Shaping a minibinder for a Collinsella carbohydrate kinase

Our target is a Collinsella carbohydrate kinase PfkB domain-containing protein, possibly just one domain of it: MPISFDFSDDSTDEYFEQIAPFVTYAFMPMGDASLEDIKSKLEWVKALGPQIVCASRGSKGSVAYDGENFYEQGIKPVAPEDLKDAMAAGDSLLTAFLVTYLSKQKAGEGGADAIRESLDFAASFAAETCKVEGSWGHPLVYEN

We start from this 64-residue minibinder: QEPLVVFLGPNRFRVLYYDDKGRLVVRDYTRKELRDLGIPLPERFLRLIDRSRGLPYDNFPPPN

Predicted structure:
């Protein structure tokens, strides 16, 4: 059973060591960290077992690592007056990435292009979701 | 194709699975709902997340 896990910002190194061996797709918030520190953290967590590790950076977007490449993705612009729910945008980023990436894997698509395209789609979806209050809590269905 | 389980919190699990029409479905469940559906999460994983979150190992009400 593949597991995706969103580590909290107060997760200790010991907690990562205990949980990450069960995790296929690991997510963690690192909005206050430098890119250098993010890359070091992602390398460390990747080595614990996950196939893909991703740091969310708030207004700076996200960074993913697959063991070979780092993938930096910026946010998609949203006018400040349109920003309604930044918390829902974070949840939407994680889910939209997984939906897109799993669909690509089912289709036999993988590697760097699949990850880049999935991150790009996730950023677009998160931007649209943050314009609507109270998103999530309902099932979503995606066509293959 | 195995379902993917996304841990979002102690009692919030997002499951990604393909329905009988090949569509990818995204739906949130509680831990009790996952247990009732027979979705197998590793027991050791569940114990670790409960301890690190300050929750007891058997935090959910027992089934009737």
């Amino acid at each position: 059973m593949p597991i995706s896990f969103d580590f909290s910002d107060d997760s200790t190194d010991e907690y990562f060591e205990q949980i990450a061996p069960f995790v296929t797709y690991a997510f963690m918030p690192m909005g206050d960290a430098s890119l250098e520190d993010i890359k070091s953290k992602l390398e460390w967590v990747k080595a614990l077992g996950p196939q893909i590790v991703c740091a969310s950076r708030g207004s700076k977007g996200s960074v993913a690592y697959d063991g070979e490449n780092f993938y930096e993705q910026g946010i998609k612009p949203v006018a400040p007056e349109d920003l309604k729910d930044a918390m829902a945008a974070g949840d939407s980023l994680l889910t939209a990435f997984l939906v897109t990436y799993l669909s690509k894997q089912k289709a036999g698509e993988g590697g760097a292009d699949a990850i880049r395209e999935s991150l790009d789609f996730a950023a677009s979806f998160a931007a649209e979701t943050c314009k609507v209050e109270g998103s999530w809590g309902h099932p979503l269905v995606y066509e293959n | 194709q195995e379902p993917l389980v996304v841990f979002l919190g102690p009692n919030r699990f997002r499951v990604l699975y393909y329905d009988d029409k090949g569509r990818l479905v995204v739906r949130d469940y509680t831990r009790k709902e996952l247990r009732d559906l027979g979705i197998p999460l590793p027991e050791r994983f569940l114990r670790l997340i409960d301890r690190s979150r300050g929750l007891p190992y058997d935090n959910f009400p027992p089934p009737n």

The site takes in the target's N-terminal strand, helical surfaces around F22 and L102, and a C-terminal strand around Y142. The binder pairs a strand with each of those two strands, lays its middle strand across L102, and sets its second helix against F22. Nothing here is measured; every structure and every effect on binding is a prediction.

Each round mutates the best binder so far, the working design. Mutated residues are always the binder's, and the partners they touch are the target's.

Round one tries F7→Q, P40→E and I49→V. F7 pairs its backbone with target S4, F7 and I49 touch F5, and P40 grazes M1. Predicted binding is level with the working design, which stays. Q7 keeps both contacts, E40 has none, and V49 only brushes the target. Backbone pairing apparently needs no aromatic ring here.

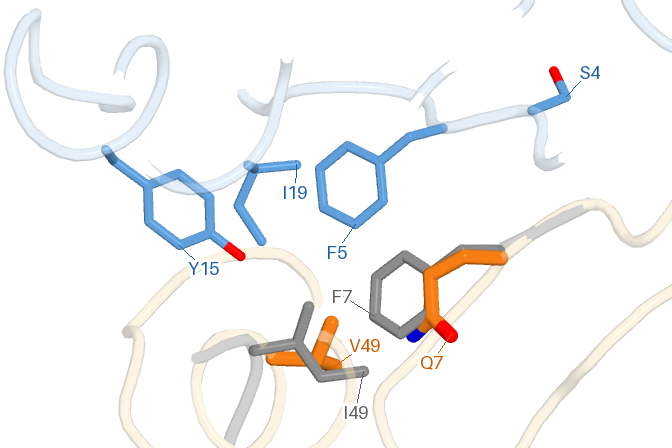
F7→Q and I49→V near target S4, F5, Y15 and I19, with old side chains gray, new ones orange and target residues blue. Each close-up shows one of several predicted models, with close polar atoms joined by dashes; only those that persist from model to model count as bonds in the text.

Round two brings L4→P, L16→S and L48→M. The strand leucines L4 and L16 share target L98 and L102, while helical L48 meets Q18 and I19. The computed verdict is detrimental. The model cannot place this variant reliably; proline may disturb the first strand, and serine may leave a greasy patch uncovered.

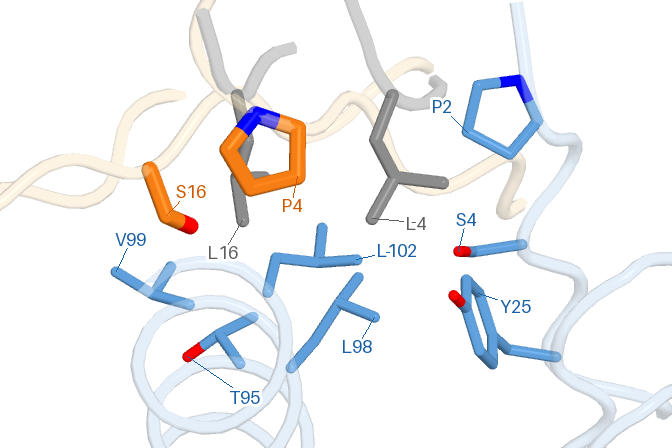
L4→P and L16→S near target P2, Y25, L98, V99 and L102.

Round three pairs E2→S with L4→F. E2 hydrogen-bonds to the backbone of target M1, and L4 nestles among P2, I3, Y25, L98 and L102. Per the model, recognition probably suffers. No dependable complex emerges, so we can only suspect that phenylalanine is too bulky or that the glutamate is missed.

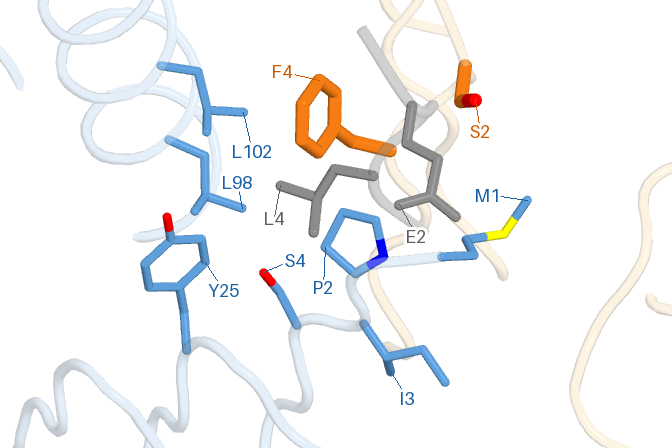
L4→F and E2→S near target M1, P2, Y25 and L102.

Round four makes L48→P and I49→S, where the second helix touches target Q18, I19 and F5. Predicted binding falls below the working design's. The binder's placement becomes uncertain, plausibly because proline disrupts helices and serine removes hydrophobic surface.

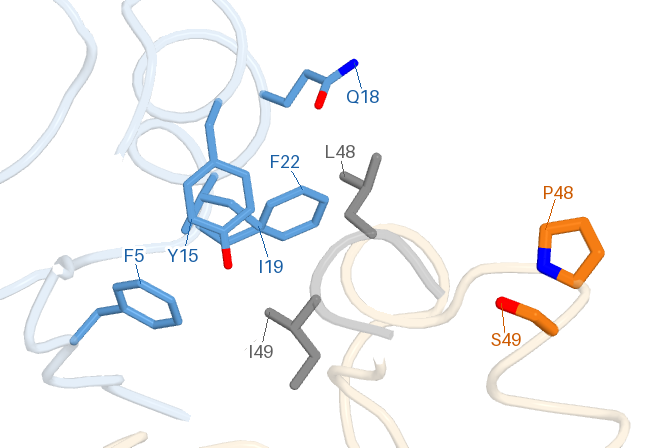
L48→P and I49→S, overlaid on the earlier pose, near target F5, Q18 and I19.

Round five combines R12→Q, Y18→F and I49→M. R12 forms a salt bridge with target D91, Y18 hydrogen-bonds to L102's backbone and touches K106, and I49 meets F5. The model judges the set inconsequential, so we leave it. The bridge goes, F18 rests against L102 and K106, and M49 adds Y15 and I19. Extra packing may offset the lost polar bonds.

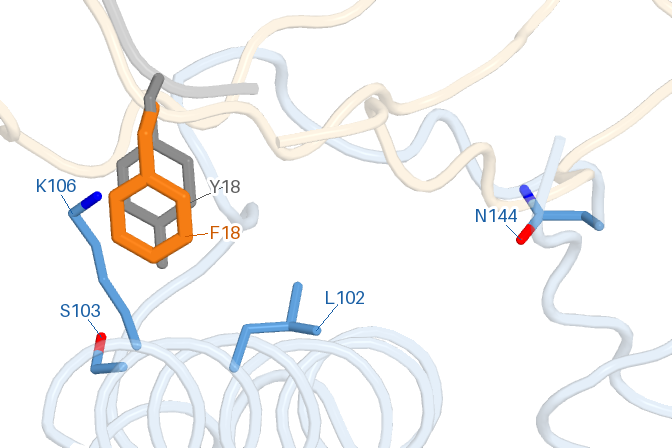
Y18→F near target L102, S103, K106 and N144.

Round six tests L16→D and P40→E. L16 covers target L98, V99 and L102, while P40 skims M1. Recognition is predicted to weaken, and no trustworthy arrangement appears. Burying a charge is costly, and together with the earlier serine, this suggests that position 16 needs a hydrophobic side chain.

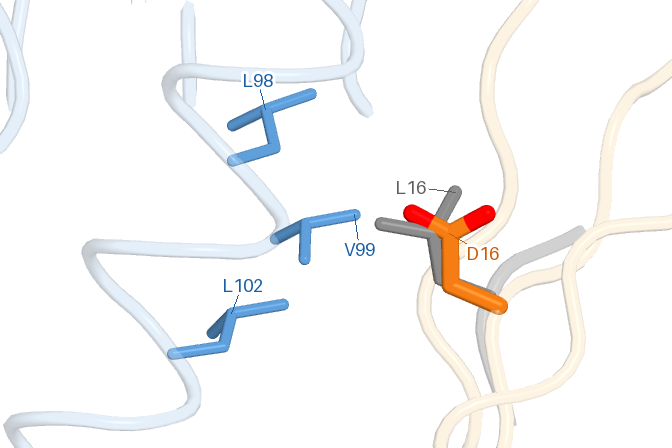
L16→D near target L98, V99 and L102.

Round seven joins Y18→F to L24→M. Y18 contacts target L102 and K106; L24, on the third strand, touches V99 and pairs with Y142's backbone. Predicted binding shows a gain, and this becomes the working design. M24 keeps those contacts and also packs against L102 and Y142, while F18 lies along L102, S103 and K106. Flexible methionine may fill this junction better, though neither mutation is tested alone.

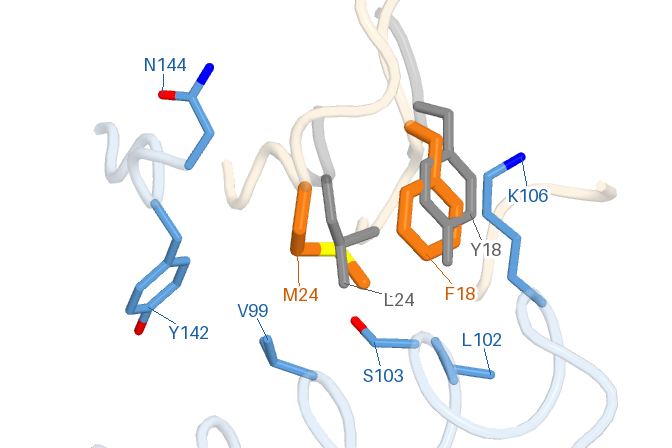
L24→M and Y18→F near target V99, L102, K106 and Y142.

Round eight tries L4→V, F7→P and P56→L. L4 occupies the patch around target Y25, F7 engages S4 and F5, and P56 has no regular partner. The computed verdict is beneficial, and we carry all three forward. V4 retains P2, Y25 and L102. P7 touches I3 and F5 but loses the S4 hydrogen bond. Binder V6 picks up L94, while binder R12 releases D91. Smaller side chains may let the strand settle better, but credit belongs to the set.

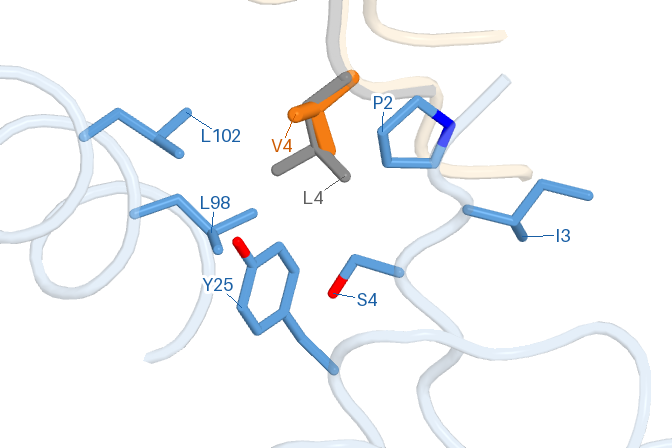
L4→V near target P2, I3, Y25, L98 and L102.

Round nine makes P7→E, R14→Y and I49→S. P7 and I49 both touch target F5; R14, on the middle strand, bridges to D91, hydrogen-bonds to T95 and leans on W136. Per the model, recognition is probably badly impaired. Without a credible complex we cannot separate the causes, though losing both arginine's bonds and the nonpolar cover on F5 seems costly.

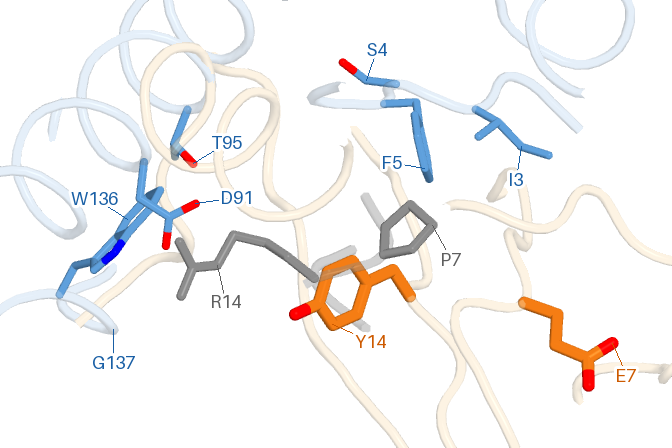
R14→Y and P7→E, overlaid on the earlier pose, near target F5, D91, T95 and W136.

Round ten introduces P42→W and R44→W, at loop and helix positions that touch target F22. Predicted binding shows a large loss. Both tryptophans still reach F22, but binder L41 loses I3 and binder F45 loses F5. The big rings may unseat their neighbors.

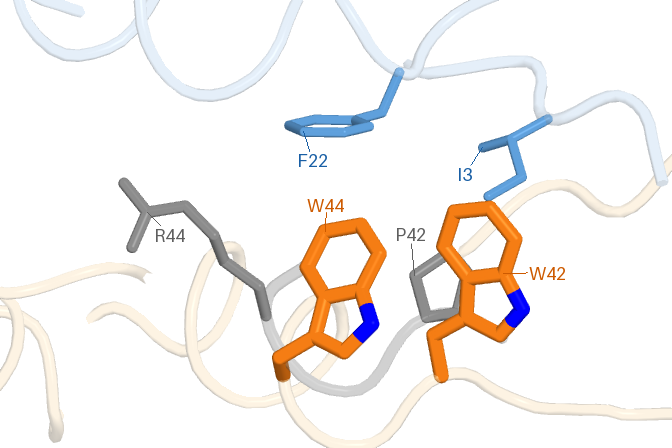
P42→W and R44→W near target I3 and F22.

Round eleven tests V4→I and I39→M. V4 touches target P2, Y25 and L102, and loop residue I39 touches M1. The model calls the pair detrimental. The partners are unchanged, so contacts don't explain the result.

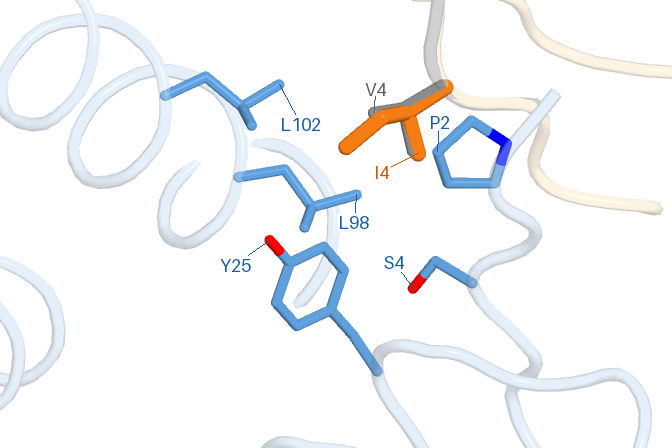
V4→I near target P2, Y25 and L102.

Round twelve brings V6→Y and L41→Y. V6 sits against target S4 and L94, and L41 against I3. Recognition is predicted to drop sharply. Y6 adds D6, but Y41 lets go of the target, binder R14 loses its D91 bridge, and contacts around F22 rearrange. The tyrosines may be too large for this fit.

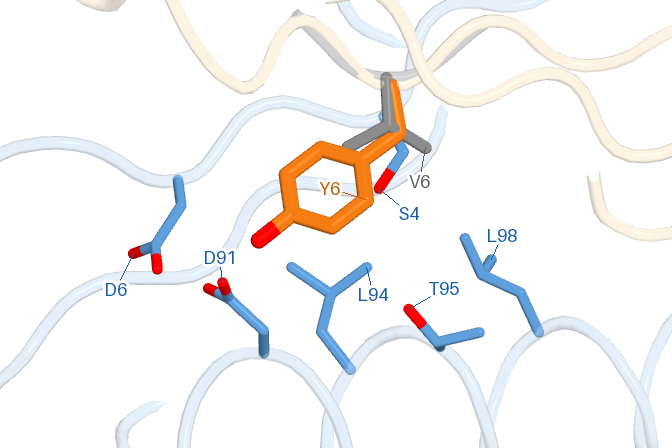
V6→Y near target S4, D6, D91 and L94.

Round thirteen pairs L8→V with P40→E. L8, on the first strand, just brushes target D91, and P40 now has no lasting contact. Predicted binding improves, and both mutations enter the working design. Neither new residue holds the target; elsewhere, binder R27 gains P139 and binder P7 loses I3. The contacts offer no clear reason, although valine's preference for strands could help.

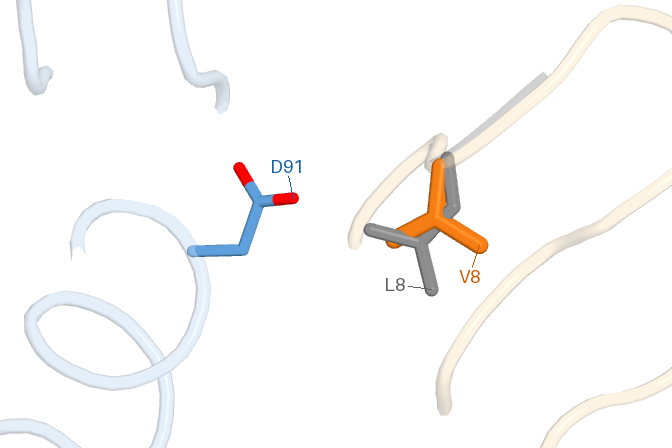
L8→V near target D91.

Round fourteen tries R14→H and F60→L. R14 engages target T95 and W136, while F60 lies in a loop without a steady partner. The computed verdict is unfavorable. Neither replacement keeps hold of the target, and histidine probably lacks arginine's reach.

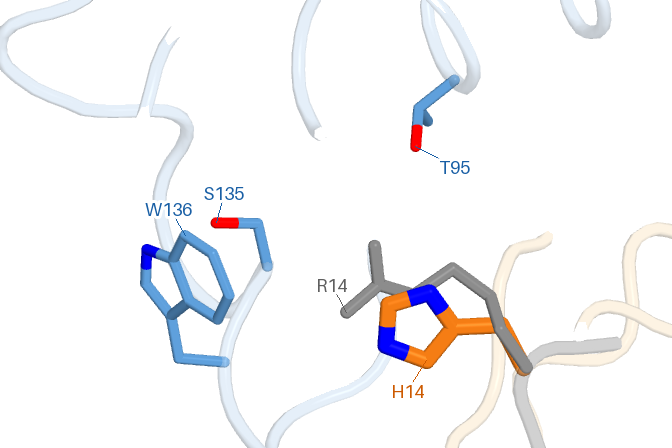
R14→H near target T95, S135 and W136.

Round fifteen combines V6→M and R14→Y. V6 touches target S4 and L94, and R14 holds T95 and W136. Per the model, recognition probably declines. M6 keeps its partners, but Y14 has none, binder L16 loses V99, and binder M24 loses its packing against Y142. A rigid ring seems a poor substitute for a flexible, hydrogen-bonding arginine.

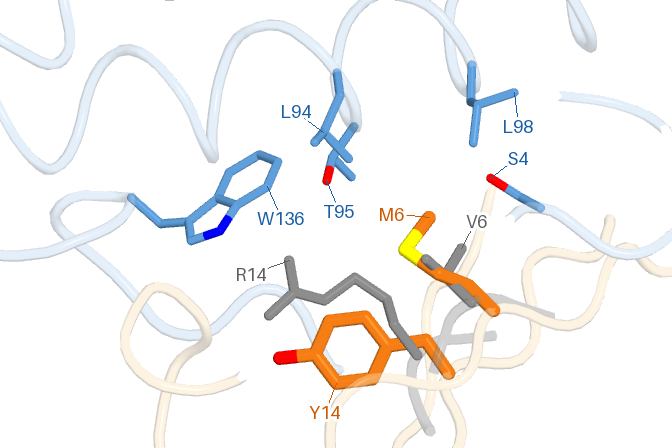
V6→M and R14→Y near target S4, L94, T95 and W136.

Round sixteen makes V6→Q, F18→L and V26→Y. V6 meets target S4 and L94, F18 spans L102, S103 and K106, and V26 touches W136 and Y142 while pairing with L140's backbone. Predicted binding falls far below the working design's. Q6 hydrogen-bonds to S4 but leaves L94, and L18 keeps only K106. Y26 touches T95, H138 and L140 without the backbone bond. Packing and strand pairing both appear to suffer.

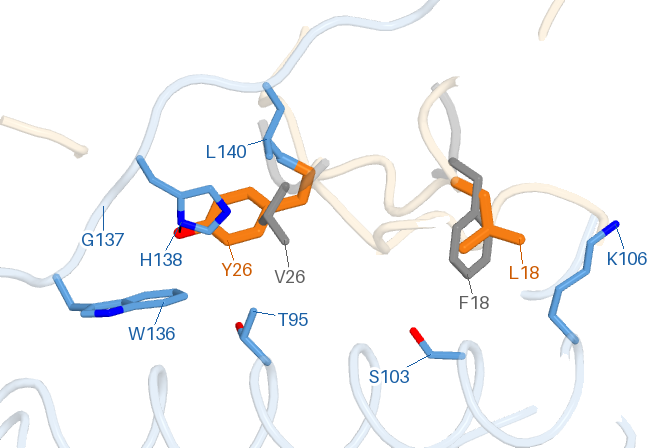
V26→Y and F18→L near target T95, K106, W136, H138 and L140.

Round seventeen tests F45→A and F60→M. Helical F45 sits among target I3, F5, I19 and F22; F60 has no stable contact. The computed verdict is strongly detrimental. A45 reaches only F22, and M60 remains unengaged. Removing the ring likely hollows out a hydrophobic cluster, though that mutation isn't isolated.

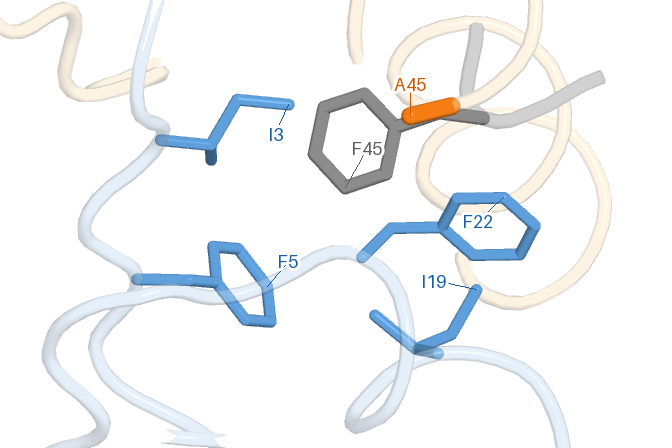
F45→A near target I3, F5, I19 and F22.

Round eighteen brings R14→I and R27→L. R14 contacts target T95 and W136, and R27 rests on P139. Per the model, recognition is probably much poorer. Both positions disengage, the binder shifts, and its L16 loses V99. The long arginines may help hold the sheet in position.

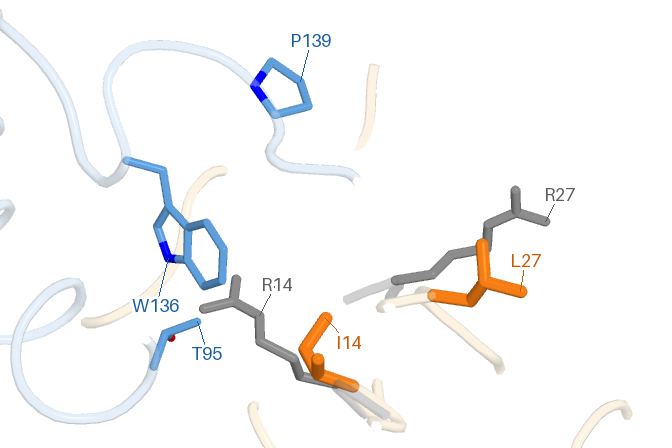
R14→I and R27→L near target T95, W136 and P139.

The best design overall comes from round thirteen: QEPVVVPVGPNRFRVLYFDDKGRMVVRDYTRKELRDLGIELPERFLRLIDRSRGLLYDNFPPPN

It carries L4→V, F7→P, L8→V, Y18→F, L24→M, P40→E and P56→L. Its predicted binding is far better than the starting design's, and its interface is modelled with confidence.

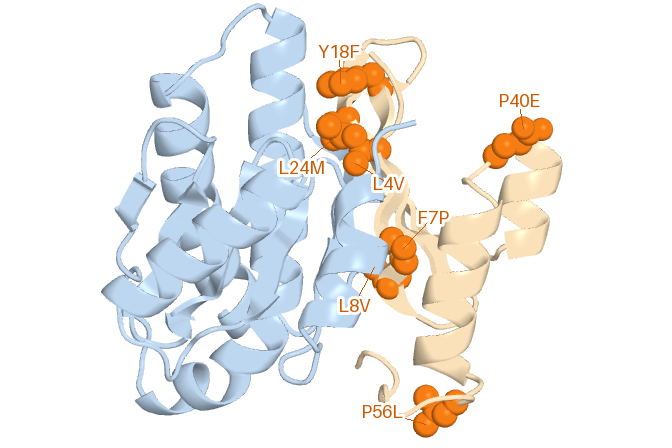
The final complex, with the target pale blue, the binder pale orange and side chains that differ from the start as orange spheres.

So what does this target want? The predictions favor backbone pairing at both edges of the binder's sheet, with binder V5 against target P2 and S4, and binder M24 and V26 against target Y142 and L140. Across that sheet, they favor compact valines at 4 and 6, leucine at 16, phenylalanine at 18 and methionine at 24, covering the target's helix from L94 to K106. They also favor arginine at 14 reaching T95 and W136, and an aromatic F45 in the cluster around target F5 and F22, supported by nonpolar residues at 48 and 49.

Because mutations always come in groups, these preferences are inferences. With that caution, the predictions argue against bulky rings at binder positions 4, 6, 26, 41, 42 and 44, polar residues at 16 and 49, proline at 4 or 48, replacing R14, and shrinking F45.